Biochemist: How does a small helical protein cover a hydrophobic surface while satisfying the charges and backbone groups scattered around it? That is the problem posed by this DUF6950 family protein from Serratia.

The target sequence is: MINKIVDICQDALEQPYQLGKNDCNILVLKVIDLMCSTEYVGMCKYDTLRKGRNILKKLGVSSTFELIEQYIGFVE

The starting minibinder is: MDRIDRLIAKLKSRKGFARSAIKKSKDVKEAAEFFASSEDYFKEIADEAEDDEKITEEQKEAPETGKMLLIHLLLLMLKKMAQ

Predicted starting complex, target first:
Amino acid sequence: MINKIVDICQDALEQPYQLGKNDCNILVLKVIDLMCSTEYVGMCKYDTLRKGRNILKKLGVSSTFELIEQYIGFVE
Amino acid sequence: MDRIDRLIAKLKSRKGFARSAIKKSKDVKEAAEFFASSEDYFKEIADEAEDDEKITEEQKEAPETGKMLLIHLLLLMLKKMAQ
Repeated sequence: MINKIVDICQDALEQPYQLGKNDCNILVLKVIDLMCSTEYVGMCKYDTLRKGRNILKKLGVSSTFELIEQYIGFVE
Repeated sequence: MDRIDRLIAKLKSRKGFARSAIKKSKDVKEAAEFFASSEDYFKEIADEAEDDEKITEEQKEAPETGKMLLIHLLLLMLKKMAQ
């Protein structure tokens, strides 16, 4: 599990930023799909910030940070 | 553990990371605050545009920094979990 999450992080670091393909939201969704066996990455298609924000609203969150808290349980 | 440390070192050697405040981060909470600030700034720019416009090339550099901050946050979290 941890090594696979590191793989996701390594791949994201090695590729240039691309909204809707290699951004903060997609990175978190990849981790969620790994941990929860979901398919959110394939369902979240966007190429503008507005579309990305609307997808977050459908997931019940307002930011990438809330995605982390809700699905990964990141708390200090 | 070696792998997480190697990746963090690789991240810190990136030119964009050297310009970020993340290297001042002492714990996961501080890293999360930097991440939230970068993402919120990006969203405010989108709200001012009020439509589906793509971000400019100059704005792409700020999101690259945000991506690197998020990667650093996740790696620090994984390092904590491995303890």

Structural biologist: None of these binders has been made or assayed, so every structure and binding effect is a prediction. Each candidate carries substitutions in the binder and is compared with the running best, initially the starting design.

Biochemist: What happens with R14F, F35Y and E64P?

Structural biologist: Predicted affinity decreases sharply. Originally, binder R14 and E64 hydrogen-bond to the backbone of target L13 and Y17, respectively, and binder F35 lies against target F65. The candidate cannot be placed reliably. Losing those bonding side chains or putting proline in helix 4 may hurt, but the effects are inseparable.

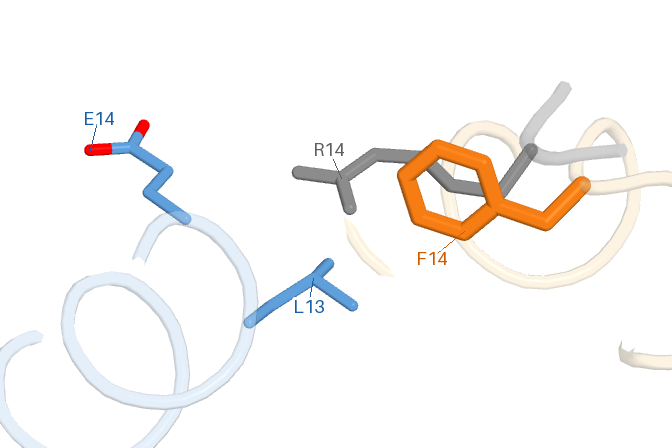
R14F near target L13 and E14, with the old side chain gray, the new one orange and target residues blue. Throughout, dashed lines are the polar contacts of just the one model drawn; the description keeps to bonds found in a majority of the models.

Biochemist: And E39R with D52L?

Structural biologist: The calculation disfavors them and finds no dependable binding arrangement. Binder E39, in helix 3, only grazes target C24, N25 and T64, while the binder's loop residue D52 touches target T48. These modest contacts don't explain the loss.

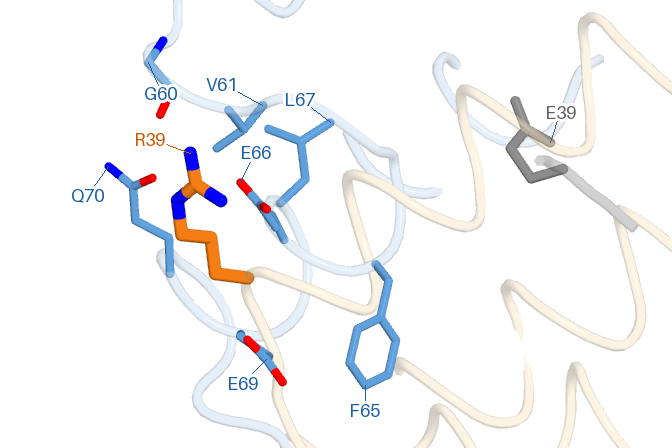
E39R overlaid on the earlier design's pose, near target F65, E66 and E69.

Biochemist: What about L74F?

Structural biologist: Predicted affinity increases greatly, making this the running best. In helix 4, leucine touches target C9 and L27; phenylalanine keeps both and reaches target V28, V31, I68 and I72. The larger ring probably fills a hydrophobic pocket that leucine leaves partly empty.

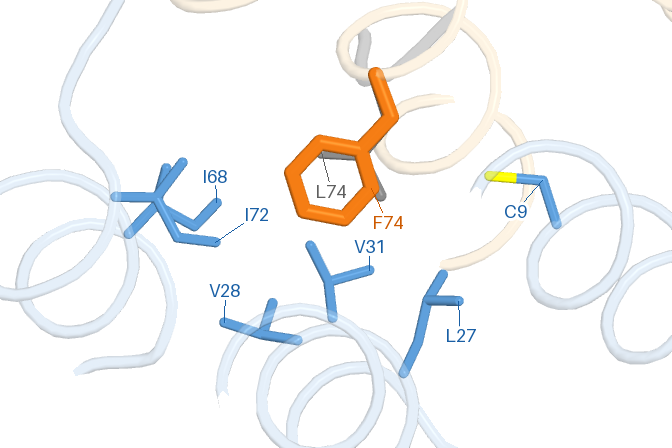
L74F among target C9, L27, V28, V31, I68 and I72.

Biochemist: How does K80Q fare?

Structural biologist: Predicted affinity is essentially unchanged, so lysine stays. At this helix 4 position it rests against target V75 and E76. Glutamine gives up the latter but hydrogen-bonds to the backbone of target V75, apparently an even trade.

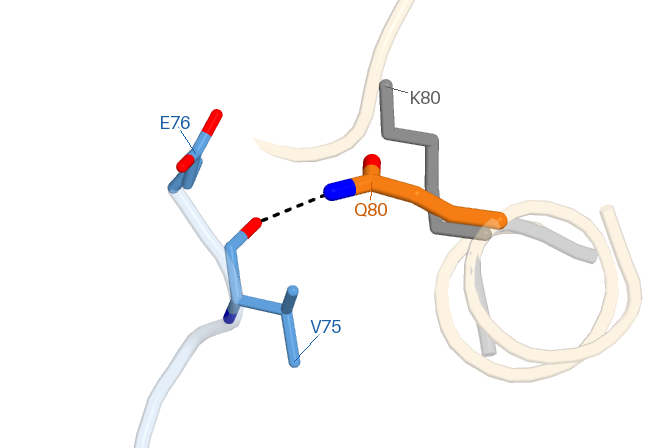
K80Q beside target V75 and E76.

Biochemist: Suppose we combine F35V and A36Y.

Structural biologist: The modelled interface deteriorates severely. Binder F35 in helix 3 nestles against target C24, T64, F65 and I68, whereas valine makes no lasting contact. Tyrosine, like the alanine it replaces, touches target F65. Losing the F35 ring is a plausible cause, though binder E39 also loses contacts.

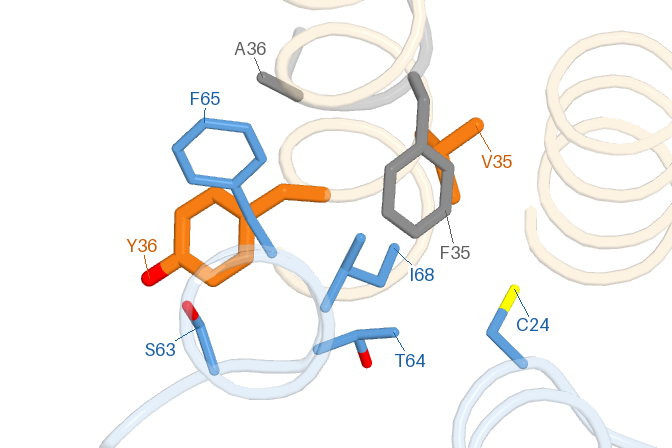
F35V and A36Y near target C24, T64, F65 and I68.

Biochemist: What do A36R and K43F do?

Structural biologist: They give a better predicted binder, and both carry forward. In helix 3, arginine preserves alanine's contact with target F65. Position 43 exchanges a hydrogen bond to the backbone of target S62 for packing against target L49, R53 and S63. That broader coverage may help, but neither substitution is assessed alone.

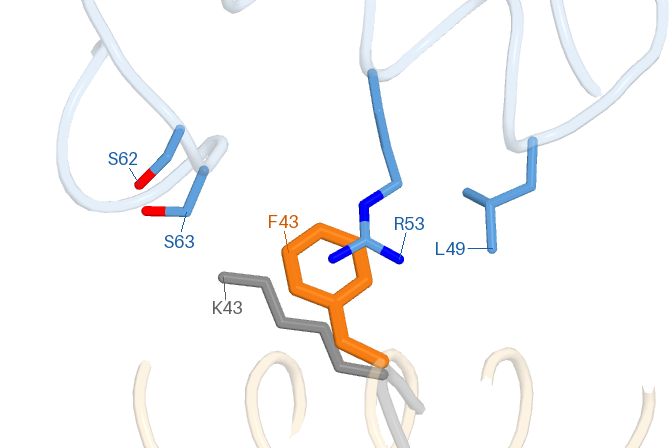
K43F with target L49, R53, S62 and S63.

Biochemist: How about R3G, E50N and P63E?

Structural biologist: The calculation has no clear preference, so the running best stands. Binder R3 and E50 give up salt bridges to target D7 and R50, respectively. The new glutamate in helix 4 keeps proline's contact with target Y17 and bonds to the backbone of target C24, perhaps compensating.

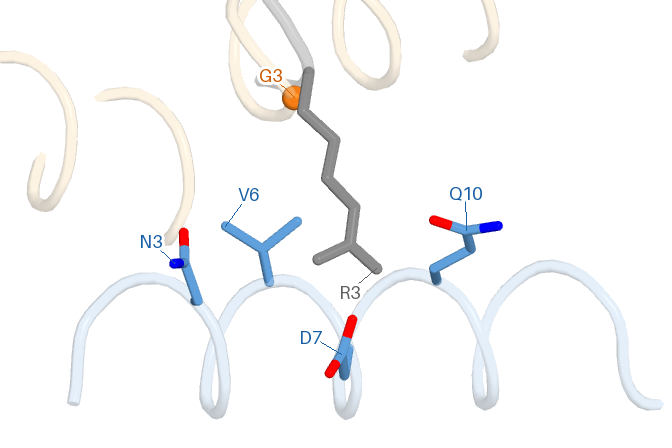
R3G near target N3, V6, D7 and Q10.

Biochemist: And A32L?

Structural biologist: The modelled interaction gets weaker. Alanine in helix 3 touches target F74, and leucine adds target F65. However, binder V28 loses target F74 and binder F35 loses target C24, suggesting that the extra bulk displaces its neighbors.

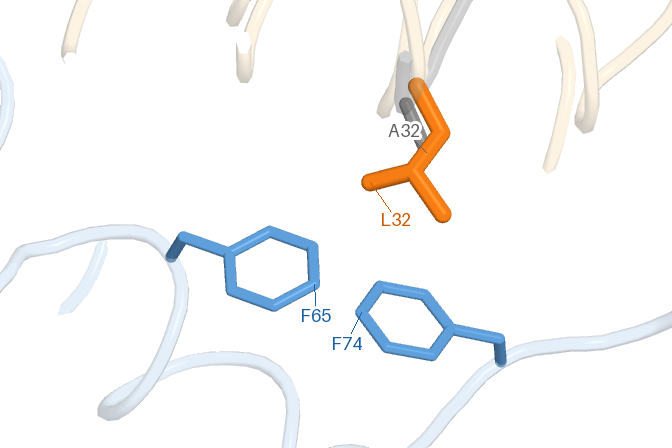
A32L beside target F65 and F74.

Biochemist: What comes of L7H, R14A and F43Y?

Structural biologist: This candidate is a poorer predicted binder. Histidine in helix 1 adds a hydrogen bond to target Q10, and tyrosine keeps phenylalanine's partners. Alanine in the loop loses arginine's packing and backbone hydrogen bond with target L13, one possible explanation.

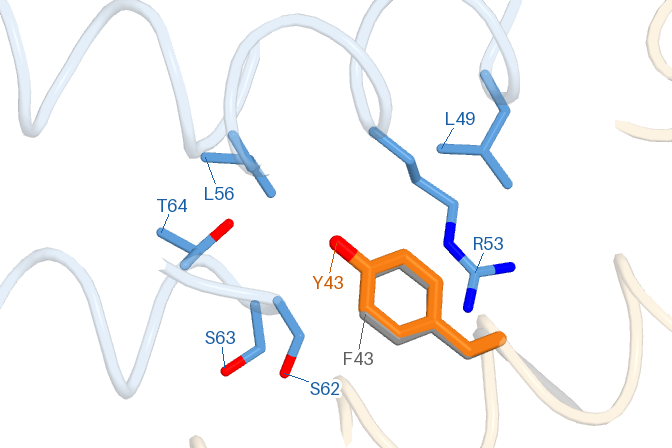
F43Y near target L49, R53 and S63.

Biochemist: What is the effect of A82E?

Structural biologist: Predicted affinity holds about level, and alanine stays. Either side chain merely brushes target I2 from the end of helix 4, so the added charge probably has little to act on.

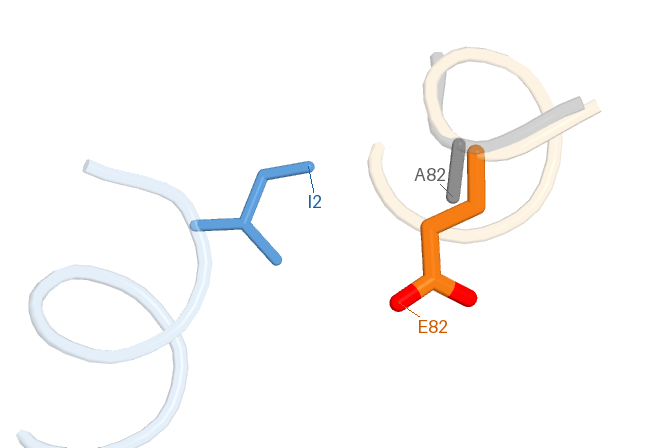
A82E beside target I2.

Biochemist: And L7H paired with E50M?

Structural biologist: The calculation strongly disfavors the pair and cannot settle on a bound structure. In the running best, binder L7 touches target Q10 and binder E50, in a loop, pairs with target R50. Methionine cannot form that salt bridge, but the earlier E50N candidate loses it without net cost. Both L7H candidates decline, which casts suspicion on histidine without isolating it.

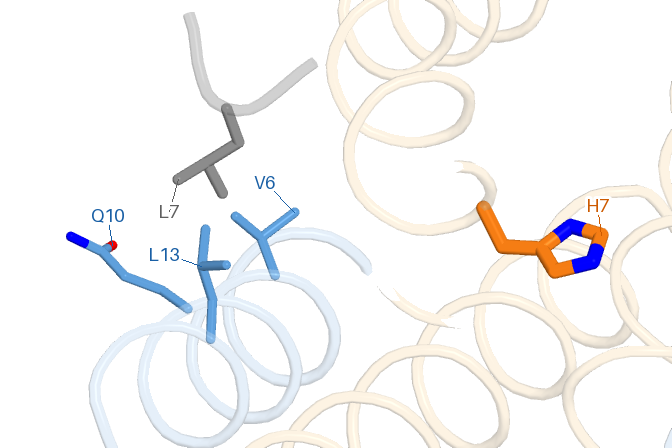
L7H overlaid on the earlier design's pose, near target V6, Q10 and L13.

Biochemist: What about I4L, M68Y and L75M?

Structural biologist: Predicted affinity decreases. Position 4 in helix 1 loosens its contact with target V6. In helix 4, position 68 still meets target L13, and position 75 reaches target V6 as well as C9. Binder F74 loses target L27, so these substitutions may disturb the pocket's fit.

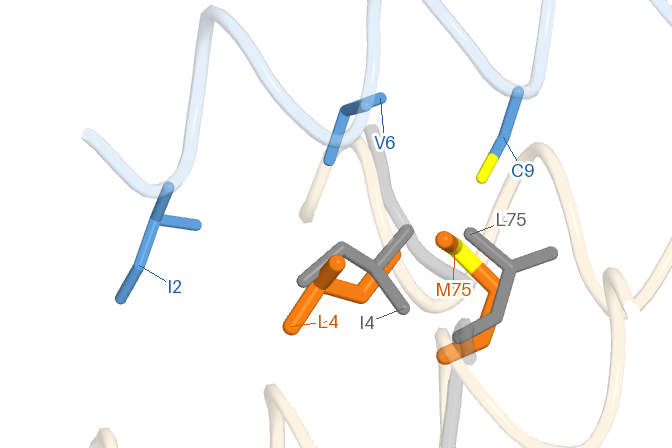
L75M and I4L near target I2, V6 and C9.

Biochemist: How do R3V, F43Y and F74H fare together?

Structural biologist: The modelled interaction gets much weaker. Valine loses arginine's polar links to target D7 and Q10. Tyrosine gains hydrogen bonds but leaves target L49 and S63. Histidine retains only target C9 and L27, and its smaller, polar ring probably suits that hydrophobic pocket poorly, though the blame may be shared.

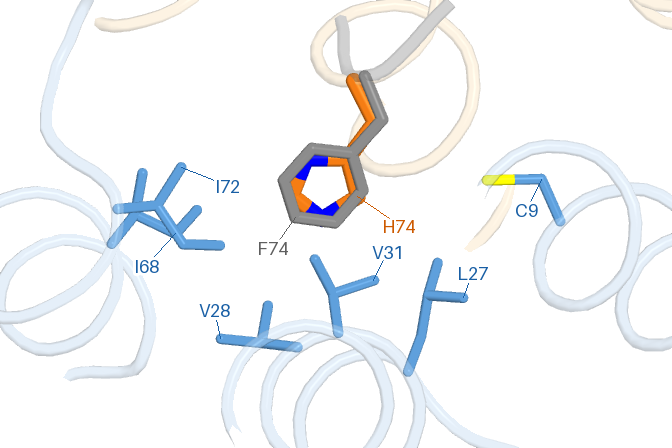
F74H among target C9, L27, V28, V31, I68 and I72.

Biochemist: What happens with F35Y, I55Y and L78A?

Structural biologist: The modelled interface improves, and all three enter the running best. Binder Y35 keeps target C24 and I68, loses target F65 and hydrogen-bonds to target T64. Loop position 55 has no persistent contact before or after. Alanine in helix 4 largely surrenders leucine's packing against target I2, I5 and V6, while binder M81 picks up the first two. The hydroxyl or the repacking could be responsible.

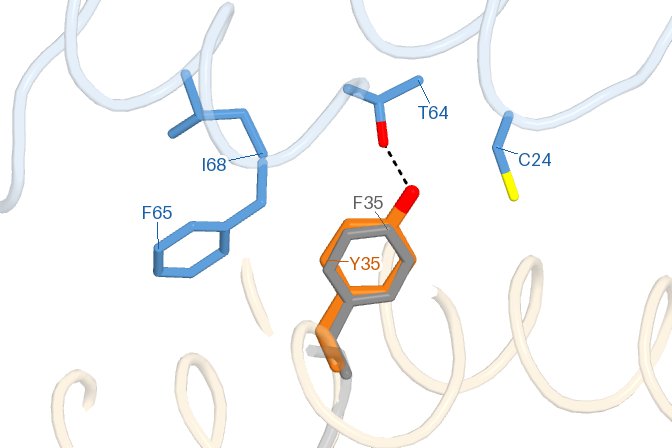
F35Y with target C24, T64, F65 and I68.

Biochemist: And M77I?

Structural biologist: The modelled interaction is about as strong, so methionine stays. It leans from helix 4 onto target F74, whereas isoleucine only skims target I72, G73 and F74. That contact seems to contribute little.

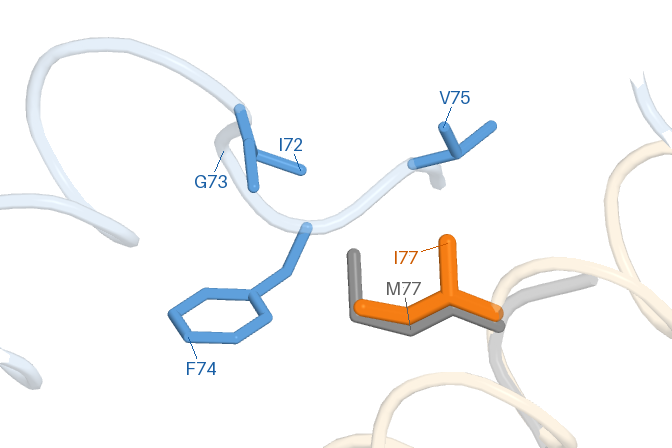
M77I near target I72, G73, F74 and V75.

Biochemist: What do K67L and A82H give?

Structural biologist: A poorer predicted binder. Binder K67 in helix 4 hydrogen-bonds to the backbone of target A12 and Q15. Leucine keeps target Y17 and adds target N22, D23, C24 and L27, but cannot make those bonds. Position 82 still scarcely reaches target I2, so the likelier explanation is that extra packing fails to replace the lysine's bonds.

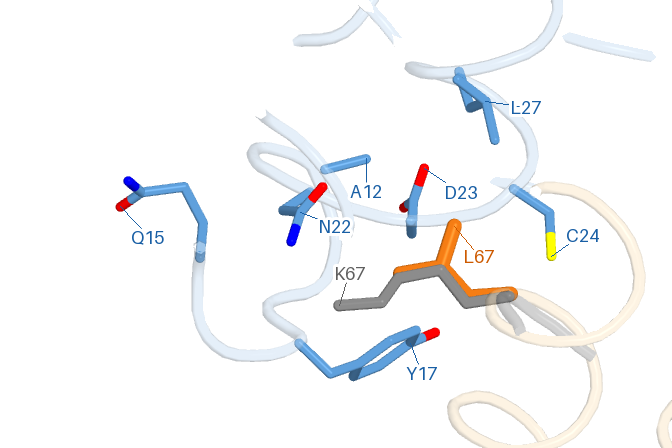
K67L near target A12, Q15, Y17, C24 and L27.

Biochemist: Which design is best overall?

Structural biologist: The one carrying F35Y, A36R, K43F, I55Y, L74F and L78A. It is a far better predicted binder than the start, with a confidently modelled interface.

Its sequence is: MDRIDRLIAKLKSRKGFARSAIKKSKDVKEAAEFYRSSEDYFFEIADEAEDDEKYTEEQKEAPETGKMLLIHLFLLMAKKMAQ

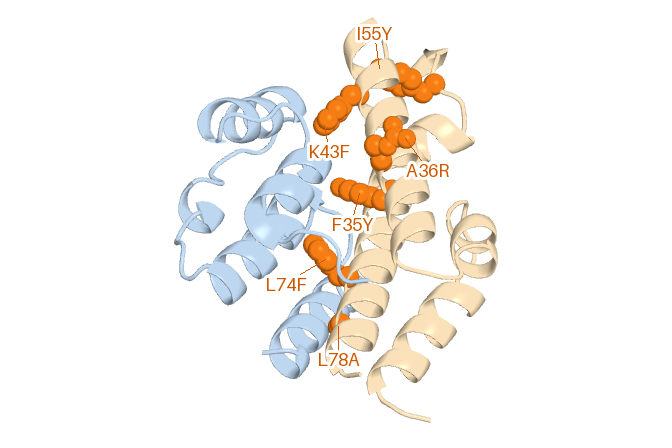
The final complex, with the target pale blue, the binder pale orange and side chains that differ from the start as orange spheres.

Biochemist: So what does this target want from a binder?

Structural biologist: The predictions most clearly favor phenylalanine at binder position 74, filling the hydrophobic pocket around target C9, L27 and V31, with binder L70 and I71 packing nearby. They also favor aromatic rings at binder positions 35 and 43, although that evidence comes from combined substitutions.

Around this core, the favored design keeps binder R14, E39 and K67 bonded to the target backbone, and binder D47 paired with target R53. Binder positions 77, 80 and 82 appear more tolerant. The calculations argue against bulk at binder position 32 and, less directly, against a small side chain at 35, histidine at 7 or 74, and trading the hydrogen bonds at 67 for hydrophobic contact.